Student: The target is a DUF2508 domain-containing protein from Paenibacillus: MKLWKWEIGSKKERLQREAVEQDRLLLVEEIRKAHMEWEVAQRRFDYVVEKEQIDYAIFALEAAEKRFEMLLKQAKNLNISAKEVCAARSMEVSS

The starting minibinder is: SEEELFEAFVRRLRRGARLFRELLEFFADSGFKLSDEELEELIEKFVPYKVMVALFSAIFGMPEDEARELFAPAEKEYKKELEEIIKEYKEALQ

Here is the predicted structure of the unmutated complex.
């Protein structure tokens, strides 16, 4: 009983730290994806040559911008630093 | 319509400036320093004014000078806003 209680408590604390770290990593990855999706939507908008495609391109761009804005706000609420986000962006978006 | 698309492009420029502000506030809160070149790169991604003028010109077949005149009031507004955003960012880093 005493031994297993110690192991459960230690394991529970380790699992909680891993869960918090996983949540931060997932949010950083979501921000990276949202930035990439925003860039794709921007390029679609930049190369639209057909009037019928303009409404879709504008909608897609506005949706991507809103998602990016929302994720940045969540990062601030979780005290995720810009260095954490930019490290992921640098590996993916260096040019 | 032409007027509806123009208004959508202006909203895009304003939204881009707002997102740029939020990103720079996030960077300032973290003490993340950007060079003037990096700031310019971000501006071109968030507020692609030249691309939008060229796109509007191409879609409606008007000369770029004419399209630029149409967007001139919006350009003046967003340039002033961008200058304020950068000033606030640099002050927050001090």
């Amino acid at each position: 009983m005493k031994l297993w209680k110690w192991e459960i408590g230690s394991k529970k604390e380790r699992l909680q730290r891993e869960a918090v770290e996983q949540d931060r990593l997932l949010l950083v990855e979501e921000i990276r994806k949202a930035h990439m999706e925003w860039e794709v939507a921007q390029r679609r908008f930049d190369y639209v040559v057909e009037k019928e495609q303009i409404d879709y391109a504008i909608f897609a761009l506005e949706a991507a911008e809103k998602r990016f804005e929302m994720l940045l706000k969540q990062a601030k609420n979780l005290n995720i630093s810009a260095k954490e986000v930019c490290a992921a962006r640098s590996m993916e978006v260096s040019s | 319509s032409e007027e509806e698309l123009f208004e959508a492009f202006v909203r895009r420029l304003r939204r881009g400036a707002r997102l740029f502000r939020e990103l720079l506030e996030f960077f300032a809160d973290s003490g993340f320093k950007l060079s003037d070149e990096e700031l310019e790169e971000l501006i071109e991604k968030f507020v692609p004014y030249k691309v939008m003028v060229a796109l509007f010109s191409a879609i409606f077949g008007m000369p770029e000078d004419e399209a630029r005149e149409l967007f001139a009031p919006a350009e003046k507004e967003y340039k002033k806003e961008l200058e304020e955003i950068i000033k606030e960012y640099k002050e927050a880093l001090q």

What is the site like?

Tutor: It is mostly helical, with exposed hydrophobic residues such as W38, F45, F68 and L72 among acidic ones such as D46, E62, E65 and E69. All structures and outcomes here are computational predictions of the interface, not measurements.

Student: The start has no reliable placement, so its residues have no known partners. Quick check on F27L/F46Y: predicted gain, loss, or wash?

Tutor: A wash. The binder remains unplaced, and the start stays the parent, the design each step builds on.

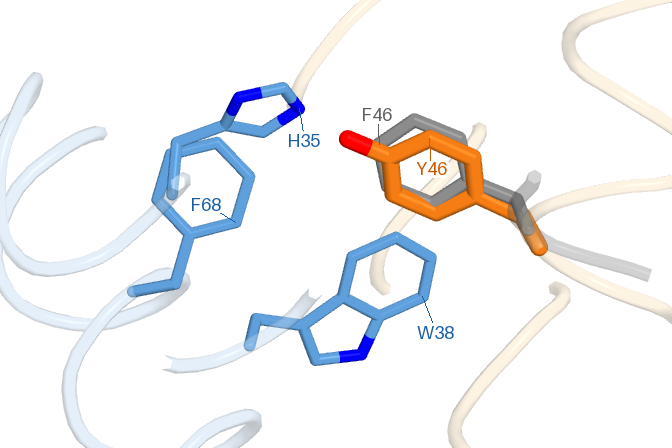
F46Y near target H35, W38 and F68, with the old side chain gray, the new one orange and target residues blue. Dashes in these pictures mark polar contacts in a single prediction; the text goes by what most predictions agree on, which may be fewer bonds.

Student: Does L19R/F27L, in the first helix, gain or lose predicted affinity?

Tutor: It loses affinity. Neither design docks convincingly, so no contacts explain why.

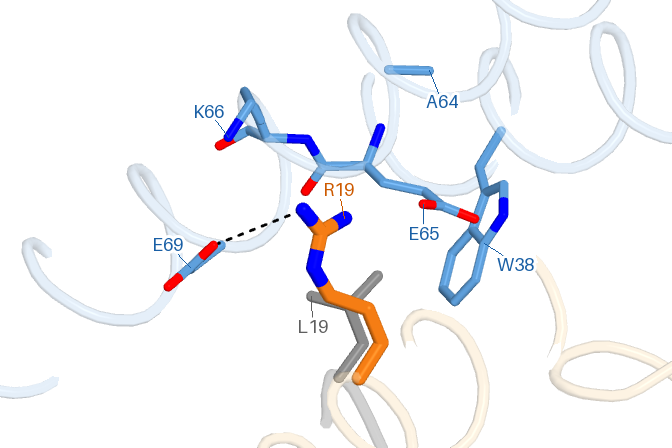
L19R near target W38, E65 and E69.

Student: Evaluate F9M/R15L, in the same helix: better, worse, or equivalent?

Tutor: Equivalent in the prediction, and still without a settled position.

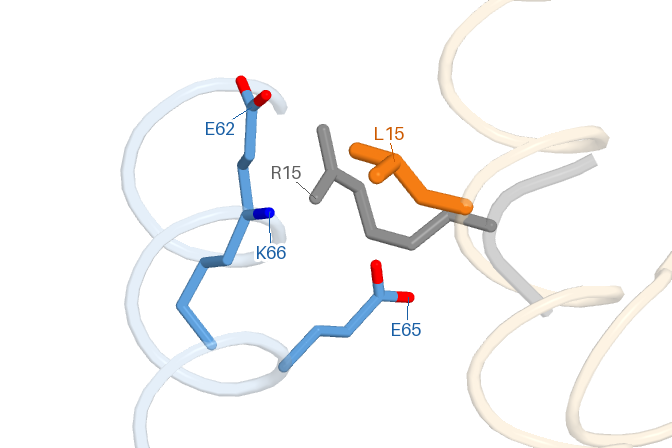
R15L near target E62, E65 and K66.

Student: How does F46V/F60Y, in the second and third helices, alter the modelled interaction?

Tutor: It leaves it about the same, with the placement unresolved.

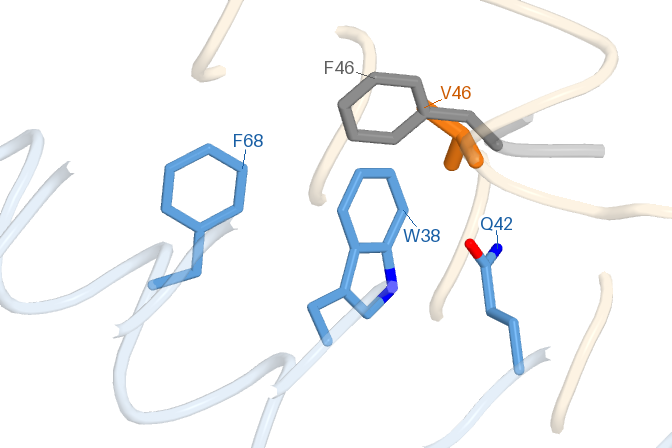
F46V near target W38, Q42 and F68.

Student: Suppose R11N were present in the first helix. Would you expect a poorer binder?

Tutor: No, about as good as before. With no dependable interface, such ties say little about individual positions.

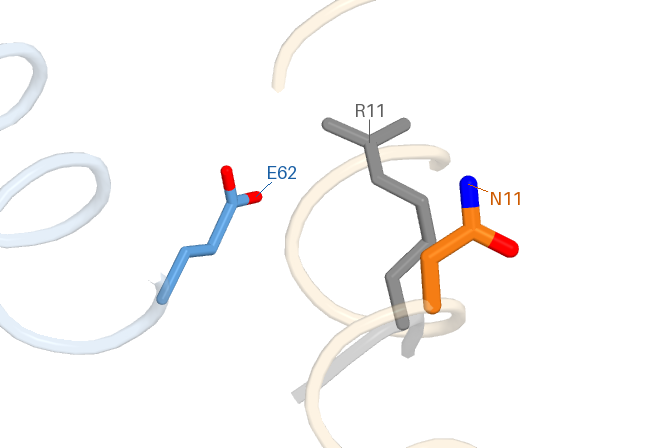
R11N near target E62.

Student: Should L55V/A58R, in the third helix, bind worse than the parent?

Tutor: No, it is predicted to bind better, and becomes the parent. The binder now docks convincingly. Its R58 hydrogen-bonds to the backbone of target D46 and V48, while its V55 grazes target F45, D46 and I54. Arginine can reach backbone carbonyls and may anchor this end, but the swaps arrive together, so neither earns sole credit.

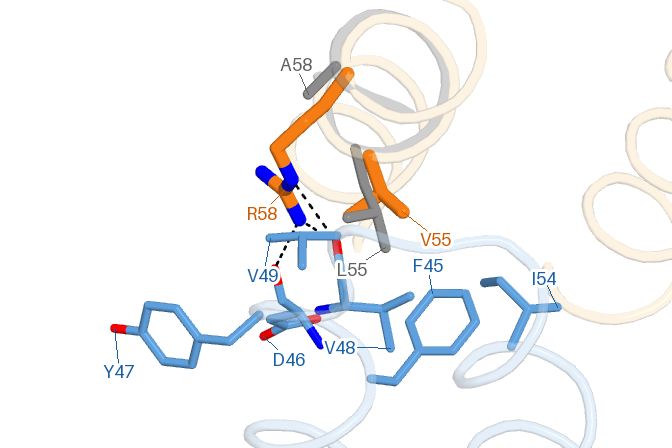
L55V/A58R near target F45, D46, V48 and I54.

Student: V55I/R58E changes those same residues. Gain, loss, or wash?

Tutor: A predicted loss. Binder I55 rests against target F45, but E58 only brushes target V49, probably because glutamate cannot donate those hydrogen bonds. Binder D29 gains a salt bridge to target K76, while binder F26, K45 and F46 lose contacts with target K76, Q42 and W38, respectively.

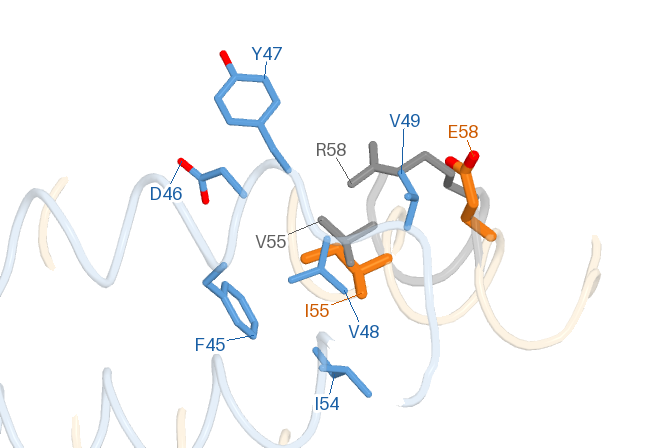
V55I/R58E near target F45, D46, V48 and V49.

Student: Binder L23 lies against target L72. Does L23F gain or lose affinity?

Tutor: It loses predicted affinity, although the ring touches both target F68 and L72. The contacts don't explain this; perhaps the bulk fits awkwardly.

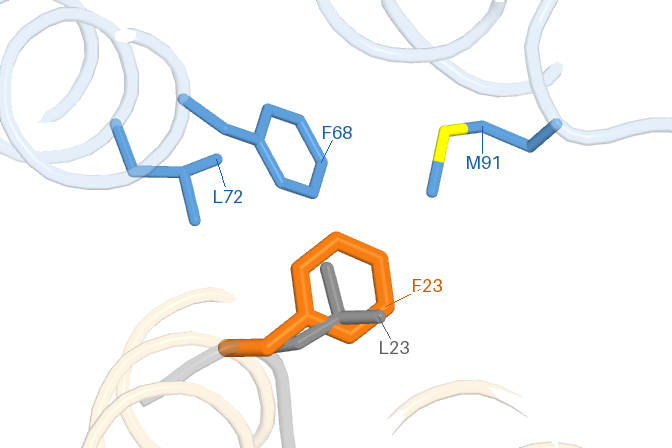
L23F near target F68 and L72.

Student: Binder L19 sits against target E65, F68 and E69. Evaluate L19E.

Tutor: A far worse binder in the model, with no reliable docking left. Glutamate likely forfeits the hydrophobic contact with F68 and is repelled by the neighboring acids.

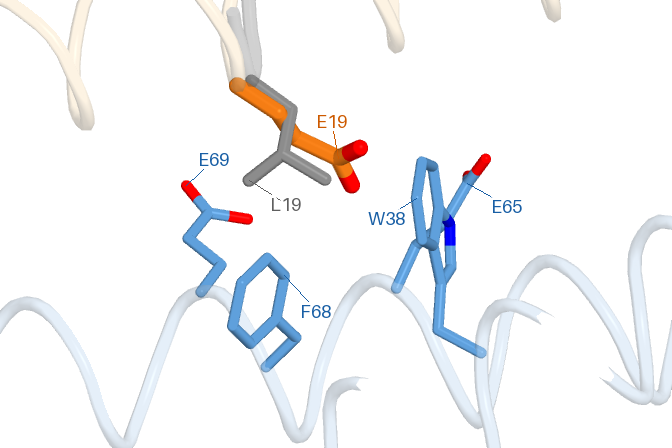
L19E laid onto the parent's pose, near target W38, E65, F68 and E69.

Student: Binder F26 nestles among target L72, A75, K76, I80, S81, A82 and V85. How does L19K/F26L alter the interaction?

Tutor: The predicted interaction is greatly diminished, and the placement becomes uncertain again. Shrinking F26 may leave a gap, though that swap isn't isolated. Designs with arginine, glutamate or lysine at binder position 19 all fare worse, suggesting it needs a hydrophobic side chain despite the nearby acids.

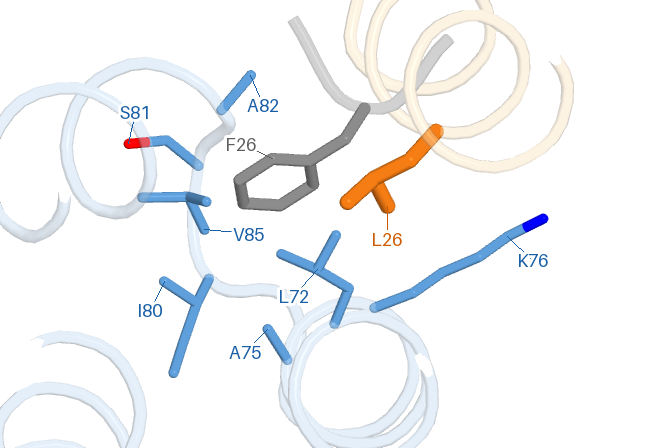
F26L near target L72, A75, I80 and V85.

Student: Binder F46 contacts target W38 and F68. Would F46Y alone make a poorer binder?

Tutor: No, a better one by prediction, and it joins the parent. The ring keeps its partners, the hydroxyl hydrogen-bonds to target H35, and binder L19 now reaches target W38. Tyrosine seems to suit the polar edge of an aromatic patch. Its earlier tie came alongside F27L, in an undocked binder.

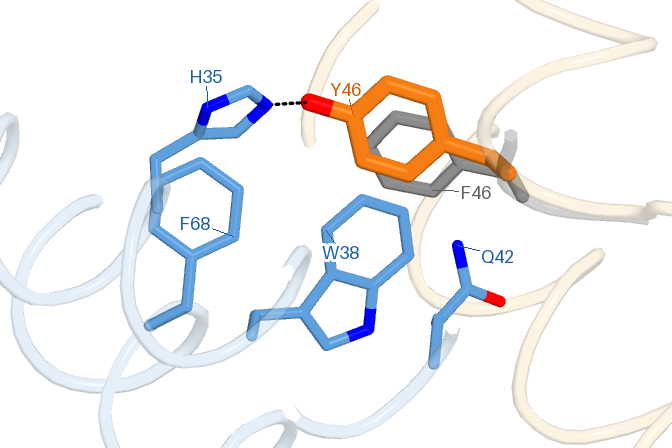
F46Y near target H35, W38, Q42 and F68.

Student: Binder A8 just skims target I58. Should A8K bind worse than the parent?

Tutor: No, it is expected to bind about the same, so A8 stays. The lysine leans on I58 and forms a salt bridge with target D55. Binder R12 and M52 also gain packing, but hydrogen bonds to target Q42 and the binder L19 contact with target W38 disappear. The changes may cancel.

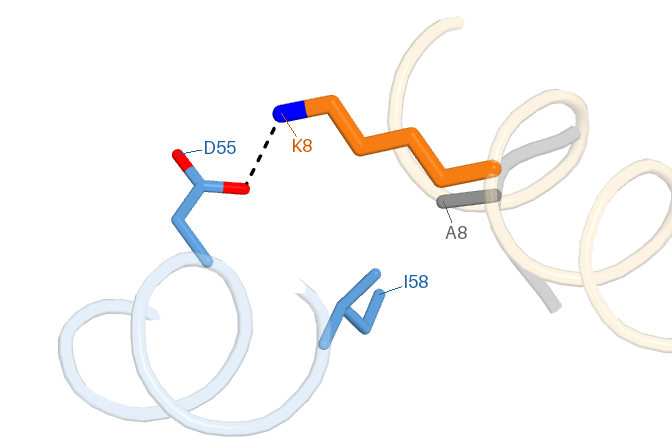
A8K near target D55 and I58.

Student: Binder R12 hydrogen-bonds to target Q42, pairs with D46 and lies along F45 and L61. Binder I59 covers target V48, V49, K51 and I54. R12K/I59Q: gain, loss, or wash?

Tutor: A computed loss. Lysine keeps Q42 and L61 but gives up F45 and the salt bridge, and glutamine retains only I54. Arginine's broad charged tip and isoleucine's hydrophobic surface both look useful, though their shares can't be separated.

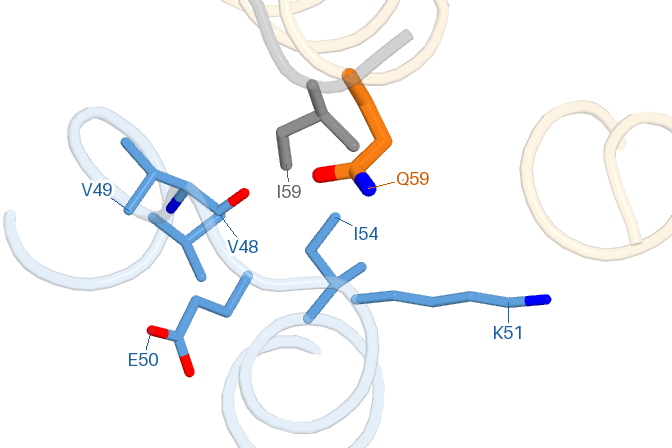
I59Q near target V48, V49, K51 and I54.

Student: Binder R15 touches target E62 and forms a salt bridge with E65. Does R15N gain or lose affinity?

Tutor: It gains a great deal of predicted affinity and is carried forward. Asparagine hydrogen-bonds to E62, binder R11 now forms a salt bridge there too, and binder R12 reaches target I58. The shorter side chain may let the neighboring arginines settle. The gain comes despite losing the E65 bridge and the bond from binder Y46 to target H35.

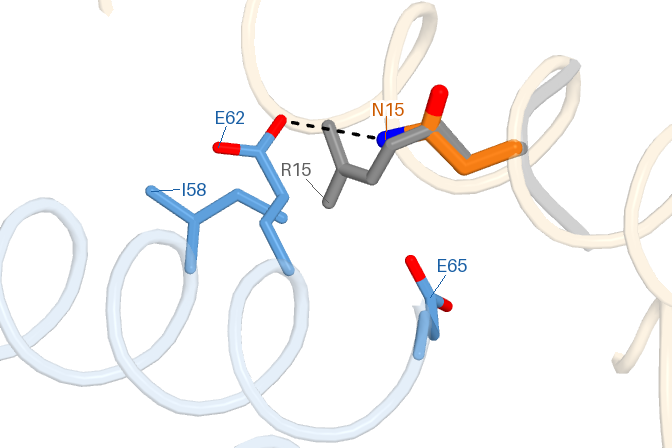
R15N near target I58, E62 and E65.

Student: Binder F32, in a loop, touches target A82, K83 and C86, and binder V51 touches target D46. Evaluate F32Y/V51S.

Tutor: Equivalent as modelled, so the parent stays. Tyrosine keeps the same partners, and serine hydrogen-bonds to D46. Binder Y46 regains target H35 and binder V55 meets target F45, while binder A8 leaves target I58. Exposed hydrogen bonds may add little because water competes for them.

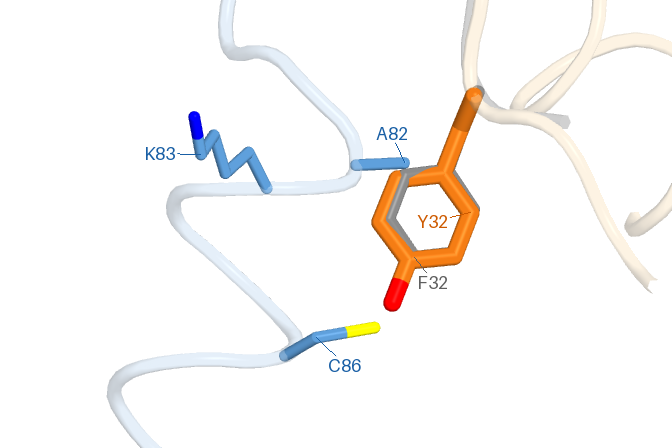
F32Y near target A82, K83 and C86.

Student: Binder E25 has no consistent partner on the target. How does E25D alter the interaction?

Tutor: The predicted interaction is essentially unaltered. Aspartate only grazes target K76, probably too peripheral a contact to matter.

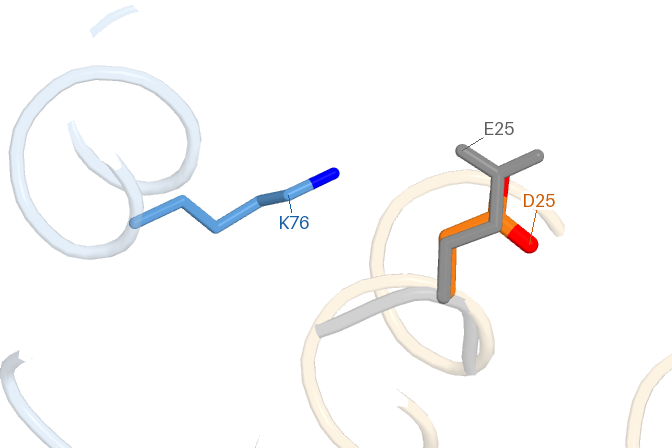
E25D near target K76.

Student: Binder E22 sits against target E69, which has the same charge. Would E22V make a poorer binder?

Tutor: No, it is predicted to be about as good, so E22 stays. Valine removes the charge clash and touches target E69 and L72. The contacts don't explain why that brings no gain.

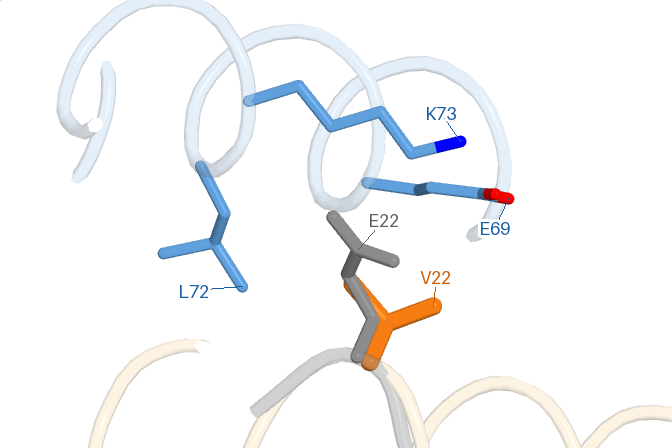
E22V near target E69, L72 and K73.

Student: Which design is best overall?

Tutor: The one carrying R15N/F46Y/L55V/A58R, which docks reliably and is predicted to bind far better than the start: SEEELFEAFVRRLRNGARLFRELLEFFADSGFKLSDEELEELIEKYVPYKVMVAVFSRIFGMPEDEARELFAPAEKEYKKELEEIIKEYKEALQ

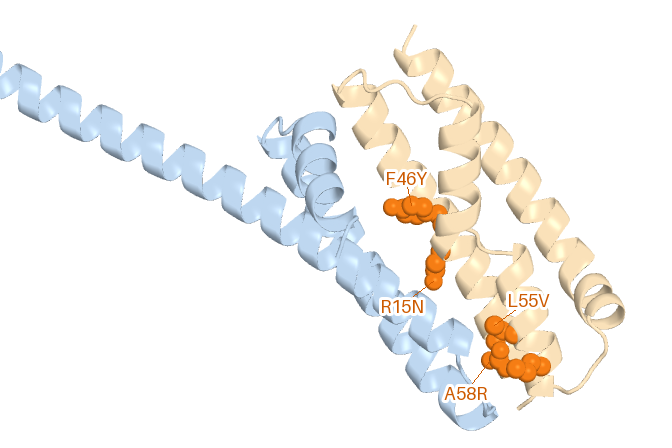
The final complex, with the target pale blue, the binder pale orange and side chains that differ from the start as orange spheres.

Student: What does this target want from a binder?

Tutor: The predictions favor hydrophobic contacts along the site, secured by well-placed polar ones. Binder L19 and Y46 cover target W38 and F68, binder F26 sits between target L72 and V85, and binder I59 covers the loop around target V49. On the polar side, they favor binder R58 at that loop's backbone, binder R12 at target Q42 and D46, and a short N15 beside R11 at target E62.

They disfavor charge at binder position 19 and an aromatic ring at 23. Paired swaps also warn against shrinking F26, making 58 acidic, shortening R12 or making 59 polar. Extra salt bridges or hydrogen bonds at the rim bring no predicted benefit in these steps.